A phenylalanine on a strand of UPF0102 protein CFK52_00580, from Chloracidobacterium, was the landmark of this binding site, which also took in neighboring strands and the hydrophobic end of a helix. The binder was a 63-residue miniprotein of two helices.

Target sequence: MTQAALKTDFPQSNPRDLGRRGEDLATQFLIRYGMQVVARNARVPIGRTRSGARIHGEIDIVAFDGPTLTFVEVKTRAALEVAAPESAVTAGKQRRLRRAARRYRALIGPADAPYRFDVVTVAWPAASAPTIQLFKGYFHA

Starting binder sequence: SEEEAAARRKRLLKKLKKKFKRVMELLKEAEEDGETTYEEFKEKHKDDYNEARNAYKEYIEAQ

Modelled complex:
Amino acid sequence: MTQAALKTDFPQSNPRDLGRRGEDLATQFLIRYGMQVVARNARVPIGRTRSGARIHGEIDIVAFDGPTLTFVEVKTRAALEVAAPESAVTAGKQRRLRRAARRYRALIGPADAPYRFDVVTVAWPAASAPTIQLFKGYFHA
Amino acid sequence: SEEEAAARRKRLLKKLKKKFKRVMELLKEAEEDGETTYEEFKEKHKDDYNEARNAYKEYIEAQ
């Protein structure tokens, strides 16, 4: 039963480990899709609270799709399917991602360089192969 | 030639990835120290950030 240990070692509801694994799969998927991944888990300061604490946005994957700089959010669920795309990224998360992307682009990109926001969903039920979907241009700046 | 153009794009992409990675490492360090503002970061590391911007511009222009 040497391979059975893989199923017994699969984490049960460990969100960080599932998210990390999903992000790894999403990265490999985007590379096979033809994108050039240039950063993962980029933290970018986007402001401060009223009390002065720093606020950061996180960008799961930054990649080029040809000339287009793509900011990718990865959503992983231990389920047969991820919920409808419009529920994959909350409005609050979209706002933080747009701000982080703006700061990122201000550091490294020409003002008129093309960019977009993508979502990758990873539906990864127990004991089954994952289903990965890419939604190009899922939301706008 | 198309082969020469493709080779150039590949070299430019490799340079771009390296320059982006450098800027991201510096940003992470500035975040971890807790004292560097975004504006201070841009001034302190302007050479690295300008190199990344130039690499980006070159890559885009080669498309």

All structures and binding outcomes here came from calculation, not experiment.

That phenylalanine, target F64, lay against binder residues L16, F20, Y56 and Y59. The binder's second helix also covered target L107 and I108, while E31 of its first helix formed a salt bridge with target R43. Each trial altered the working design, meaning the best binder up to that point, and was judged against it.

In trial 1, the A30F variant was predicted to far outperform the starting binder. Alanine, late in the first helix, had only grazed target R54. Phenylalanine rested against target P45 and R54 and made a backbone hydrogen bond to R54. A flat ring suits both proline and the long arginine side chain, and this gain apparently outweighed the contacts that binder Y38 and F41 lost with the target helix. A30F entered the working design.

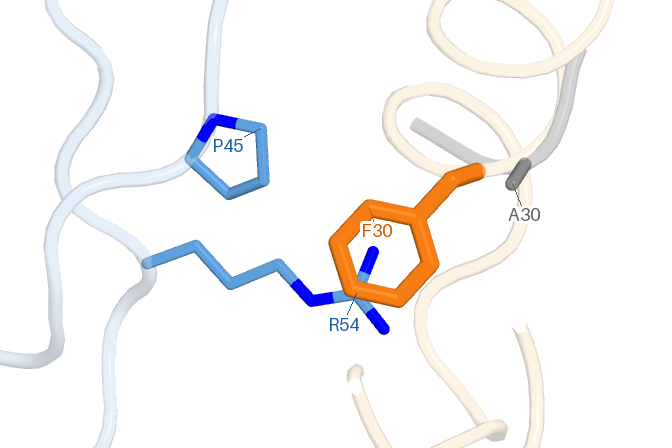
A30F is shown with the old side chain in gray, the new one in orange, and target P45 and R54 in blue. These views use one predicted model apiece and draw its polar contacts as dashes; some don't hold up in repeat predictions, and the text doesn't count them.

In trial 2, F20V appeared highly detrimental to modelled binding. From the middle of the first helix, phenylalanine had reached target V38, F64, Y104 and I108, whereas valine reached only V38 and I108. The likely cost was the loss of aromatic contacts without adequate compensation. F20 stayed.

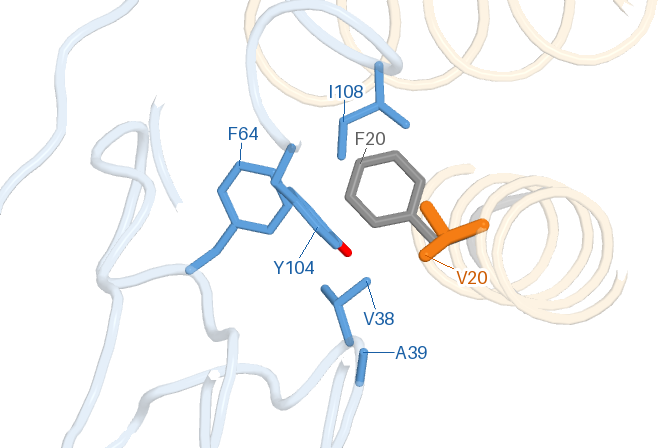
F20V is shown with target V38, A39, F64, Y104 and I108.

Trial 3 combined Y56F and K57R in the second helix, and their computed effect on binding was detrimental. Phenylalanine kept tyrosine's contacts with target F64, L69, I108, G109, P110 and A113, and either residue at 57 merely brushed target P110. These contacts did not explain the decline, and the pair was dropped.

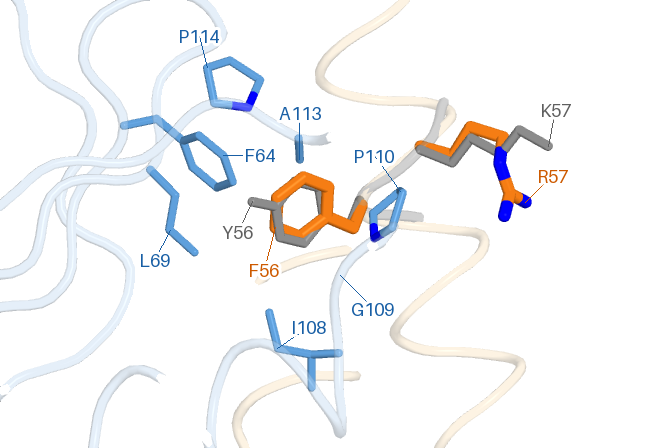
Y56F and K57R are shown with target residues including F64, I108 and P110.

In trial 4, L13F was predicted to leave complex formation essentially unaffected. This first-helix leucine had touched target Q36, and the larger ring added V38. Elsewhere, binder M24 lost target A39 and A42, so gains and losses may have cancelled. L13 was retained.

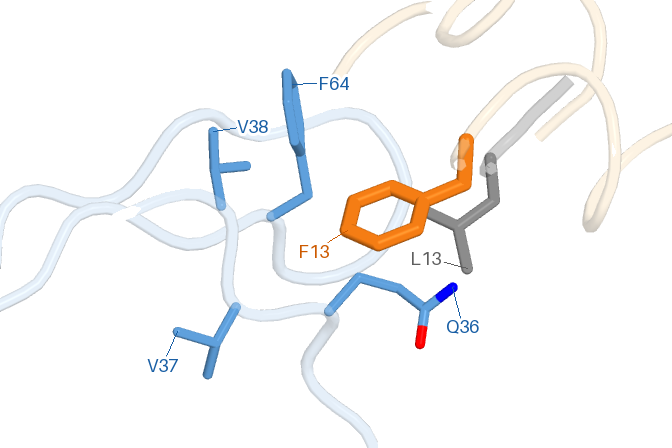
L13F is shown beside target Q36, V37, V38 and F64.

For trial 5, calculations indicated that Y56L with Y59V strongly disfavored complex formation. Both second-helix tyrosines had leaned on target F64, and with smaller aliphatic residues in their place the binder could not be reliably positioned. Losing both rings plausibly undermined this end of the interface, although neither substitution could be blamed separately. Both were discarded.

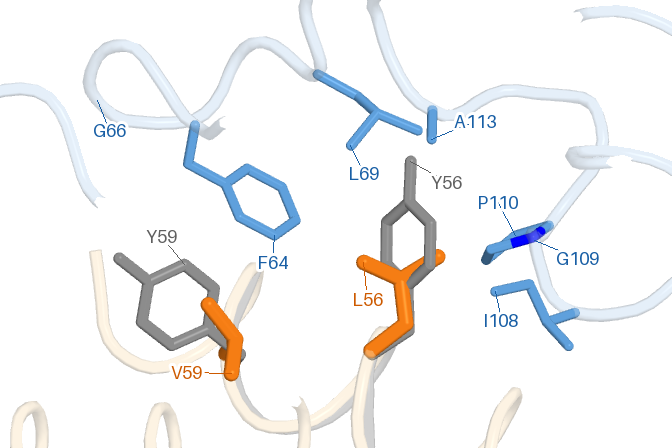
Y56L and Y59V are shown with target residues including F64, G66, L69 and I108.

In trial 6, the F30I variant's predicted binding fell far below that of the working design. Isoleucine only skimmed target R54, losing the backbone hydrogen bond and the contact with target P45. Hydrophobicity alone was evidently insufficient, and a side chain branched next to the backbone may have fitted poorly. F30 remained.

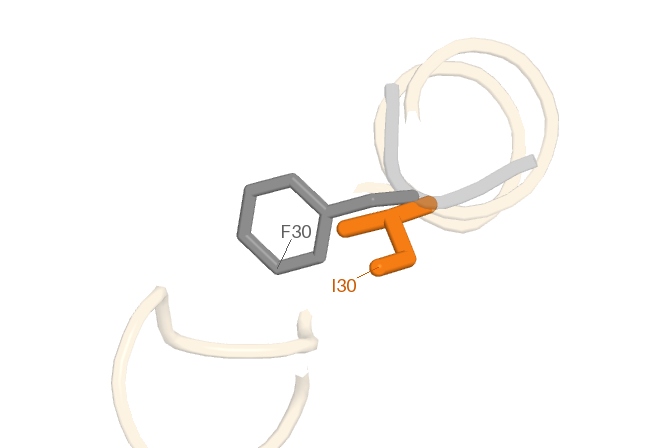
F30I is shown with the old binder laid onto the new pose and no target residue near enough to draw.

In trial 7, V23I appeared detrimental to computed binding. Valine and isoleucine both met target I108 from the first helix. The extra carbon may have crowded a snug fit, but the contacts offered no clear cause. V23 was kept.

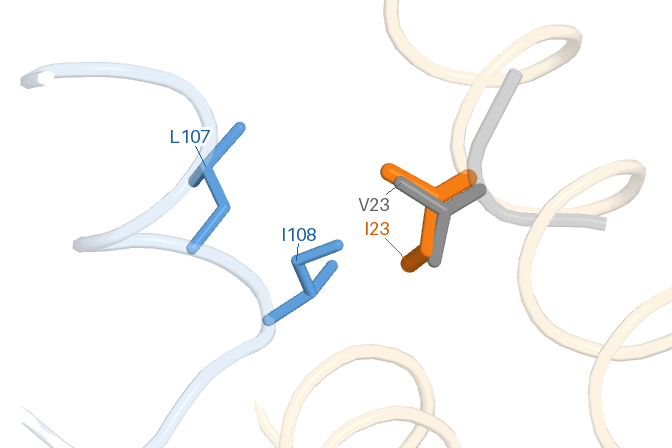
V23I is shown next to target L107 and I108.

In trial 8, the predicted effect of Y59L on binding was severely detrimental. Tyrosine had lain against target F64, while leucine found no stable partner. New hydrogen bonds from binder R53 to the target backbone did not make up the difference. This single substitution suggested that position 59 needed the reach and flat face of an aromatic ring, and Y59 stayed.

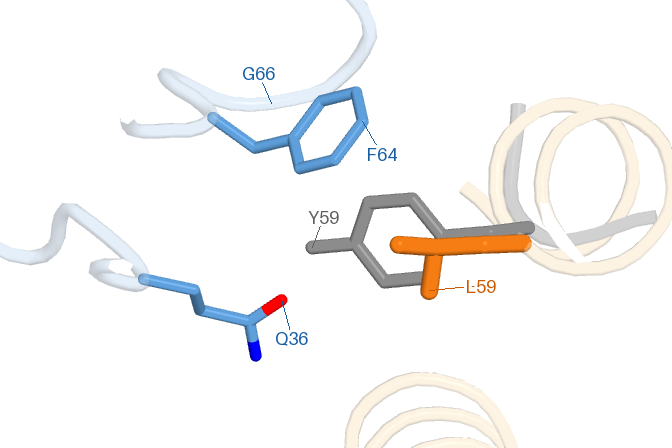
Y59L is shown with target Q36, F64 and G66.

In trial 9, Y56H was predicted to favor complex formation. Histidine gave up tyrosine's contacts with target L69 and A113, kept F64, G109 and P110, and formed a hydrogen bond to the backbone of target I108. Carbonyls at the end of a helix often lack partners, so a compact ring able to donate a hydrogen bond probably suited this spot better than a larger one. Y56H joined A30F in the working design.

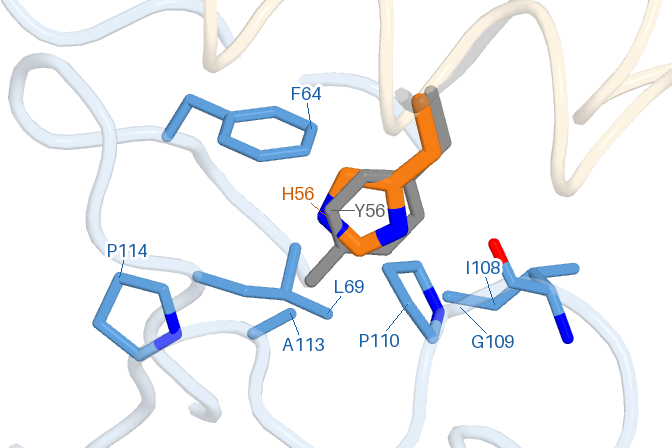
Y56H is shown among target residues including F64, I108, G109 and P110.

For trial 10, calculations indicated that Y38E disfavored complex formation. Tyrosine, early in the second helix, had rested on target P45 and R103. Glutamate replaced that packing with a salt bridge to R103. Charged groups must shed water to pair, so the bridge may not have repaid the loss of the ring. Y38 was retained.

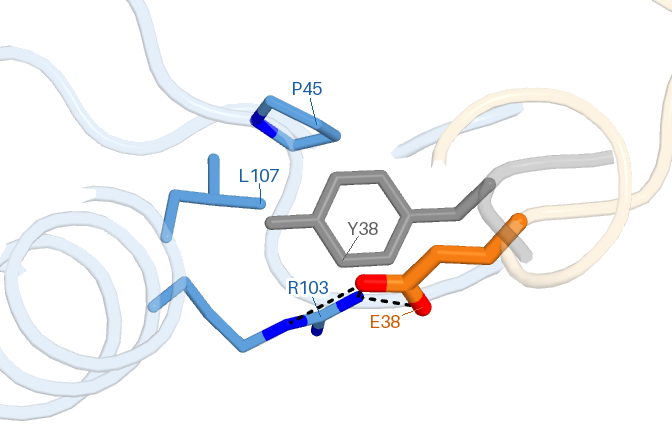
Y38E is shown with target P45, R103 and L107.

In trial 11, the variant carrying F20T and R53K outperformed the working design in predicted binding. Threonine kept target V38 but let go of F64 and I108. Lysine, in the second helix, preserved arginine's hydrogen bond to the target A106 backbone and its contact with I108, while losing L107 and G109. Meanwhile, binder H56 gained packing and a hydrogen bond with target Y104.

A smaller residue at 20 may have allowed that pairing, which could explain the contrast with F20V, tested while position 56 was still tyrosine. Neither substitution could be credited alone, and both were carried forward.

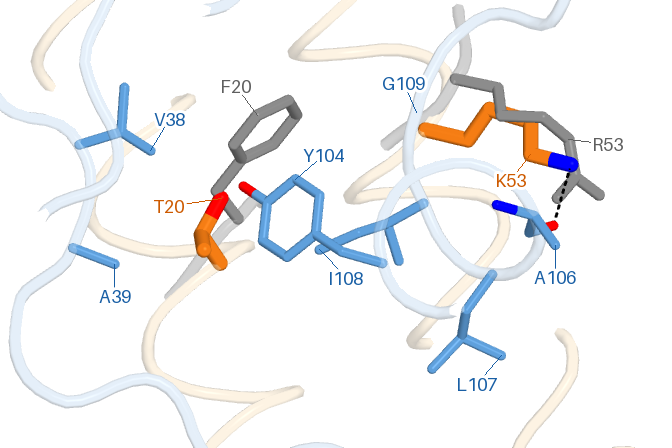
F20T and R53K are shown with target residues including V38, Y104, A106 and I108.

In trial 12, F30L with Y38E appeared inconsequential for modelled binding. Leucine lost target P45 but, unlike isoleucine earlier, preserved the packing and backbone hydrogen bond with target R54. Glutamate again paired with target R103, this time also touching P45. Holding R54 may thus have mattered more than aromaticity at position 30, though the paired change left this uncertain. Neither was adopted.

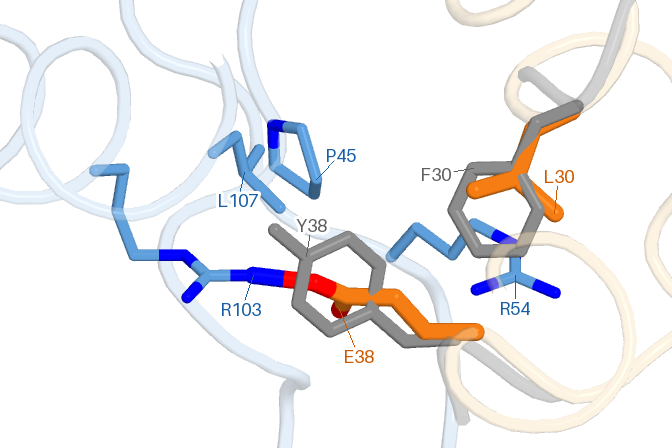
F30L and Y38E are shown with target P45, R54, R103 and L107.

In trial 13, the computed effect of L27F on binding was neutral. Both side chains extended from the first helix to target V44, P45 and L107. This hydrophobic patch seemed to have room for a ring but offered it no new partner, and L27 stayed.

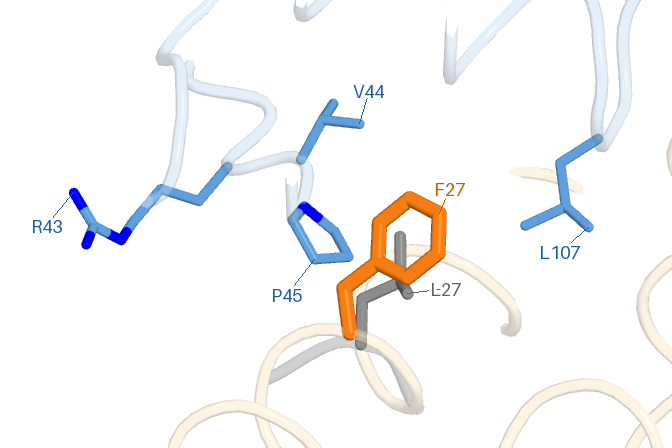
L27F is shown with target R43, V44, P45 and L107.

In trial 14, K53A with Y59R was predicted to strongly disfavor complex formation. Alanine lost the hydrogen bond to the target A106 backbone and scarcely reached I108. Arginine still touched target F64 and hydrogen-bonded to Q36, where tyrosine had packed against both. The bonds from binder H56 to target Y104 and from binder F30 to target R54 also disappeared. Either substitution could have loosened the interface, and both were rejected.

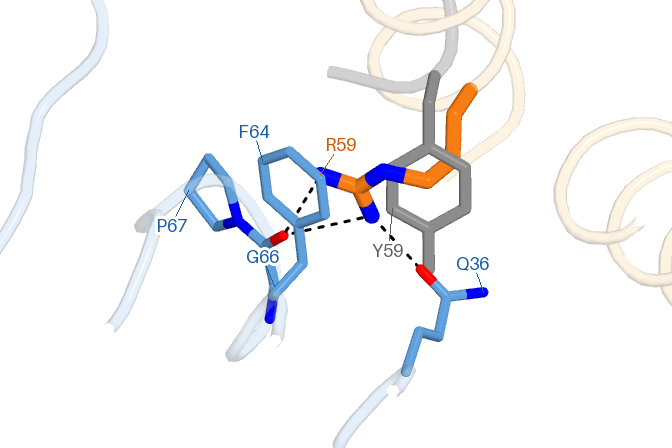
Y59R is shown with target Q36, F64, G66 and P67.

For trial 15, calculations indicated that T20W with T36E greatly disfavored complex formation. T20 had touched target V38, and T36, in the loop between the binder's helices, had made a backbone hydrogen bond to target R54. No trustworthy bound arrangement emerged for the variant. Tryptophan may have been too bulky, or glutamate may have disturbed the loop. Both threonines were kept.

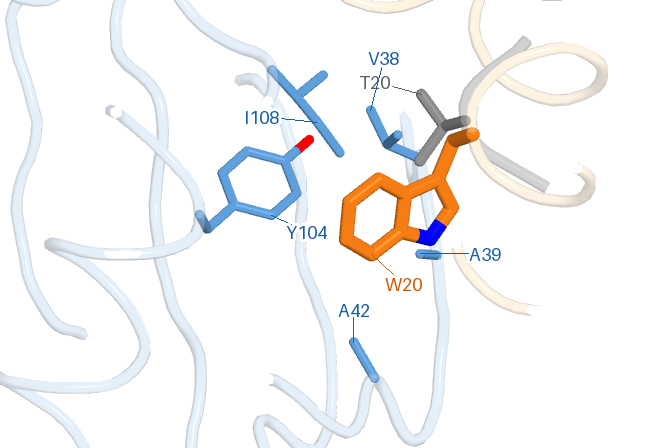
T20W is shown with target V38, A39, A42, Y104 and I108.

In trial 16, predicted binding of the variant with K42M and K53R paralleled that of the working design. Methionine met target L107 from the second helix, as lysine had, probably because both offer a flexible hydrocarbon stretch. Arginine kept target I108 and moved the hydrogen bond from the backbone of A106 to that of L107. The working design was unchanged.

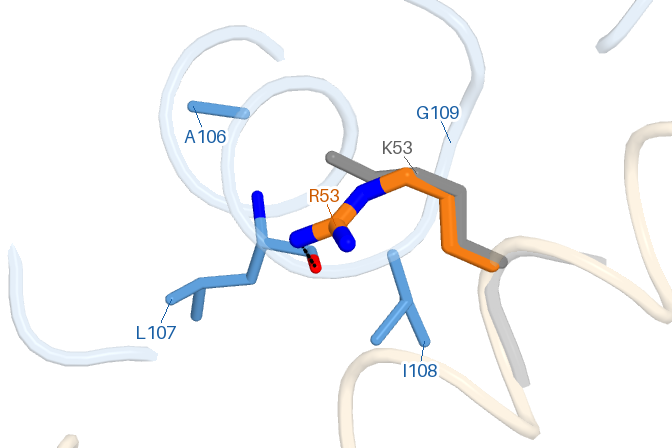
K53R is shown with target A106, L107, I108 and G109.

In trial 17, I60Y appeared to make little difference to computed binding. Isoleucine, late in the second helix, had touched target F64, P67 and P110. Tyrosine kept these, extended to target D112, A113 and P114, and hydrogen-bonded to the D112 backbone. The added loop contacts brought no evident benefit, perhaps because they competed with water, and I60 stayed.

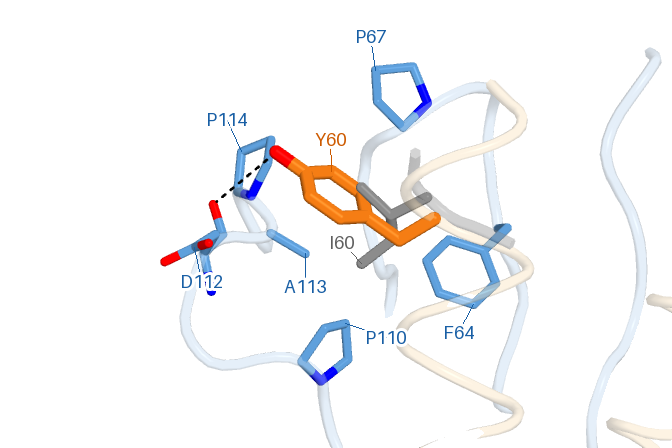
I60Y is shown with target F64, P67, P110, D112, A113 and P114.

The best design overall was that of trial 11, carrying F20T, A30F, R53K and Y56H. It was predicted to bind far better than the starting binder, with a confidently modelled interface.

Final binder sequence: SEEEAAARRKRLLKKLKKKTKRVMELLKEFEEDGETTYEEFKEKHKDDYNEAKNAHKEYIEAQ

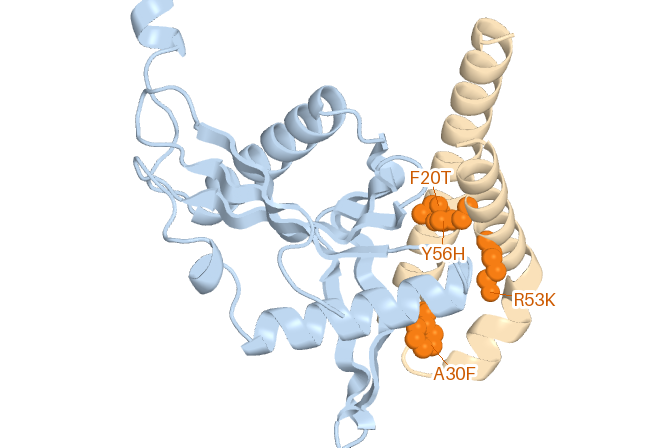
The whole final complex is shown with the target in pale blue, the binder in pale orange, and the side chains that differ from the start as orange spheres.

Taken together, the predictions favored a binder anchored at both ends of the site. At one end, they favored phenylalanine at binder position 30 against target P45 and R54, with leucine tolerated alongside Y38E. At the other, they favored tyrosine at 59 against target F64 and histidine at 56, hydrogen-bonded to target Y104 and the I108 backbone. Between these, the preferred binder had valine at 23, leucine or phenylalanine at 27, and a long hydrogen-bond donor, lysine or arginine, at 53. Position 20 seemed to depend on context, since threonine did well in the company of binder K53 and H56, whereas valine did very poorly without them.

The predictions argued against alanine or isoleucine at 30, isoleucine at 23, and glutamate at 38 as a lone substitution. Every variant lacking the ring at 59 fared far worse, as did T20W paired with T36E, and larger aromatic residues at 13, 27 or 60 brought no expected gain in binding.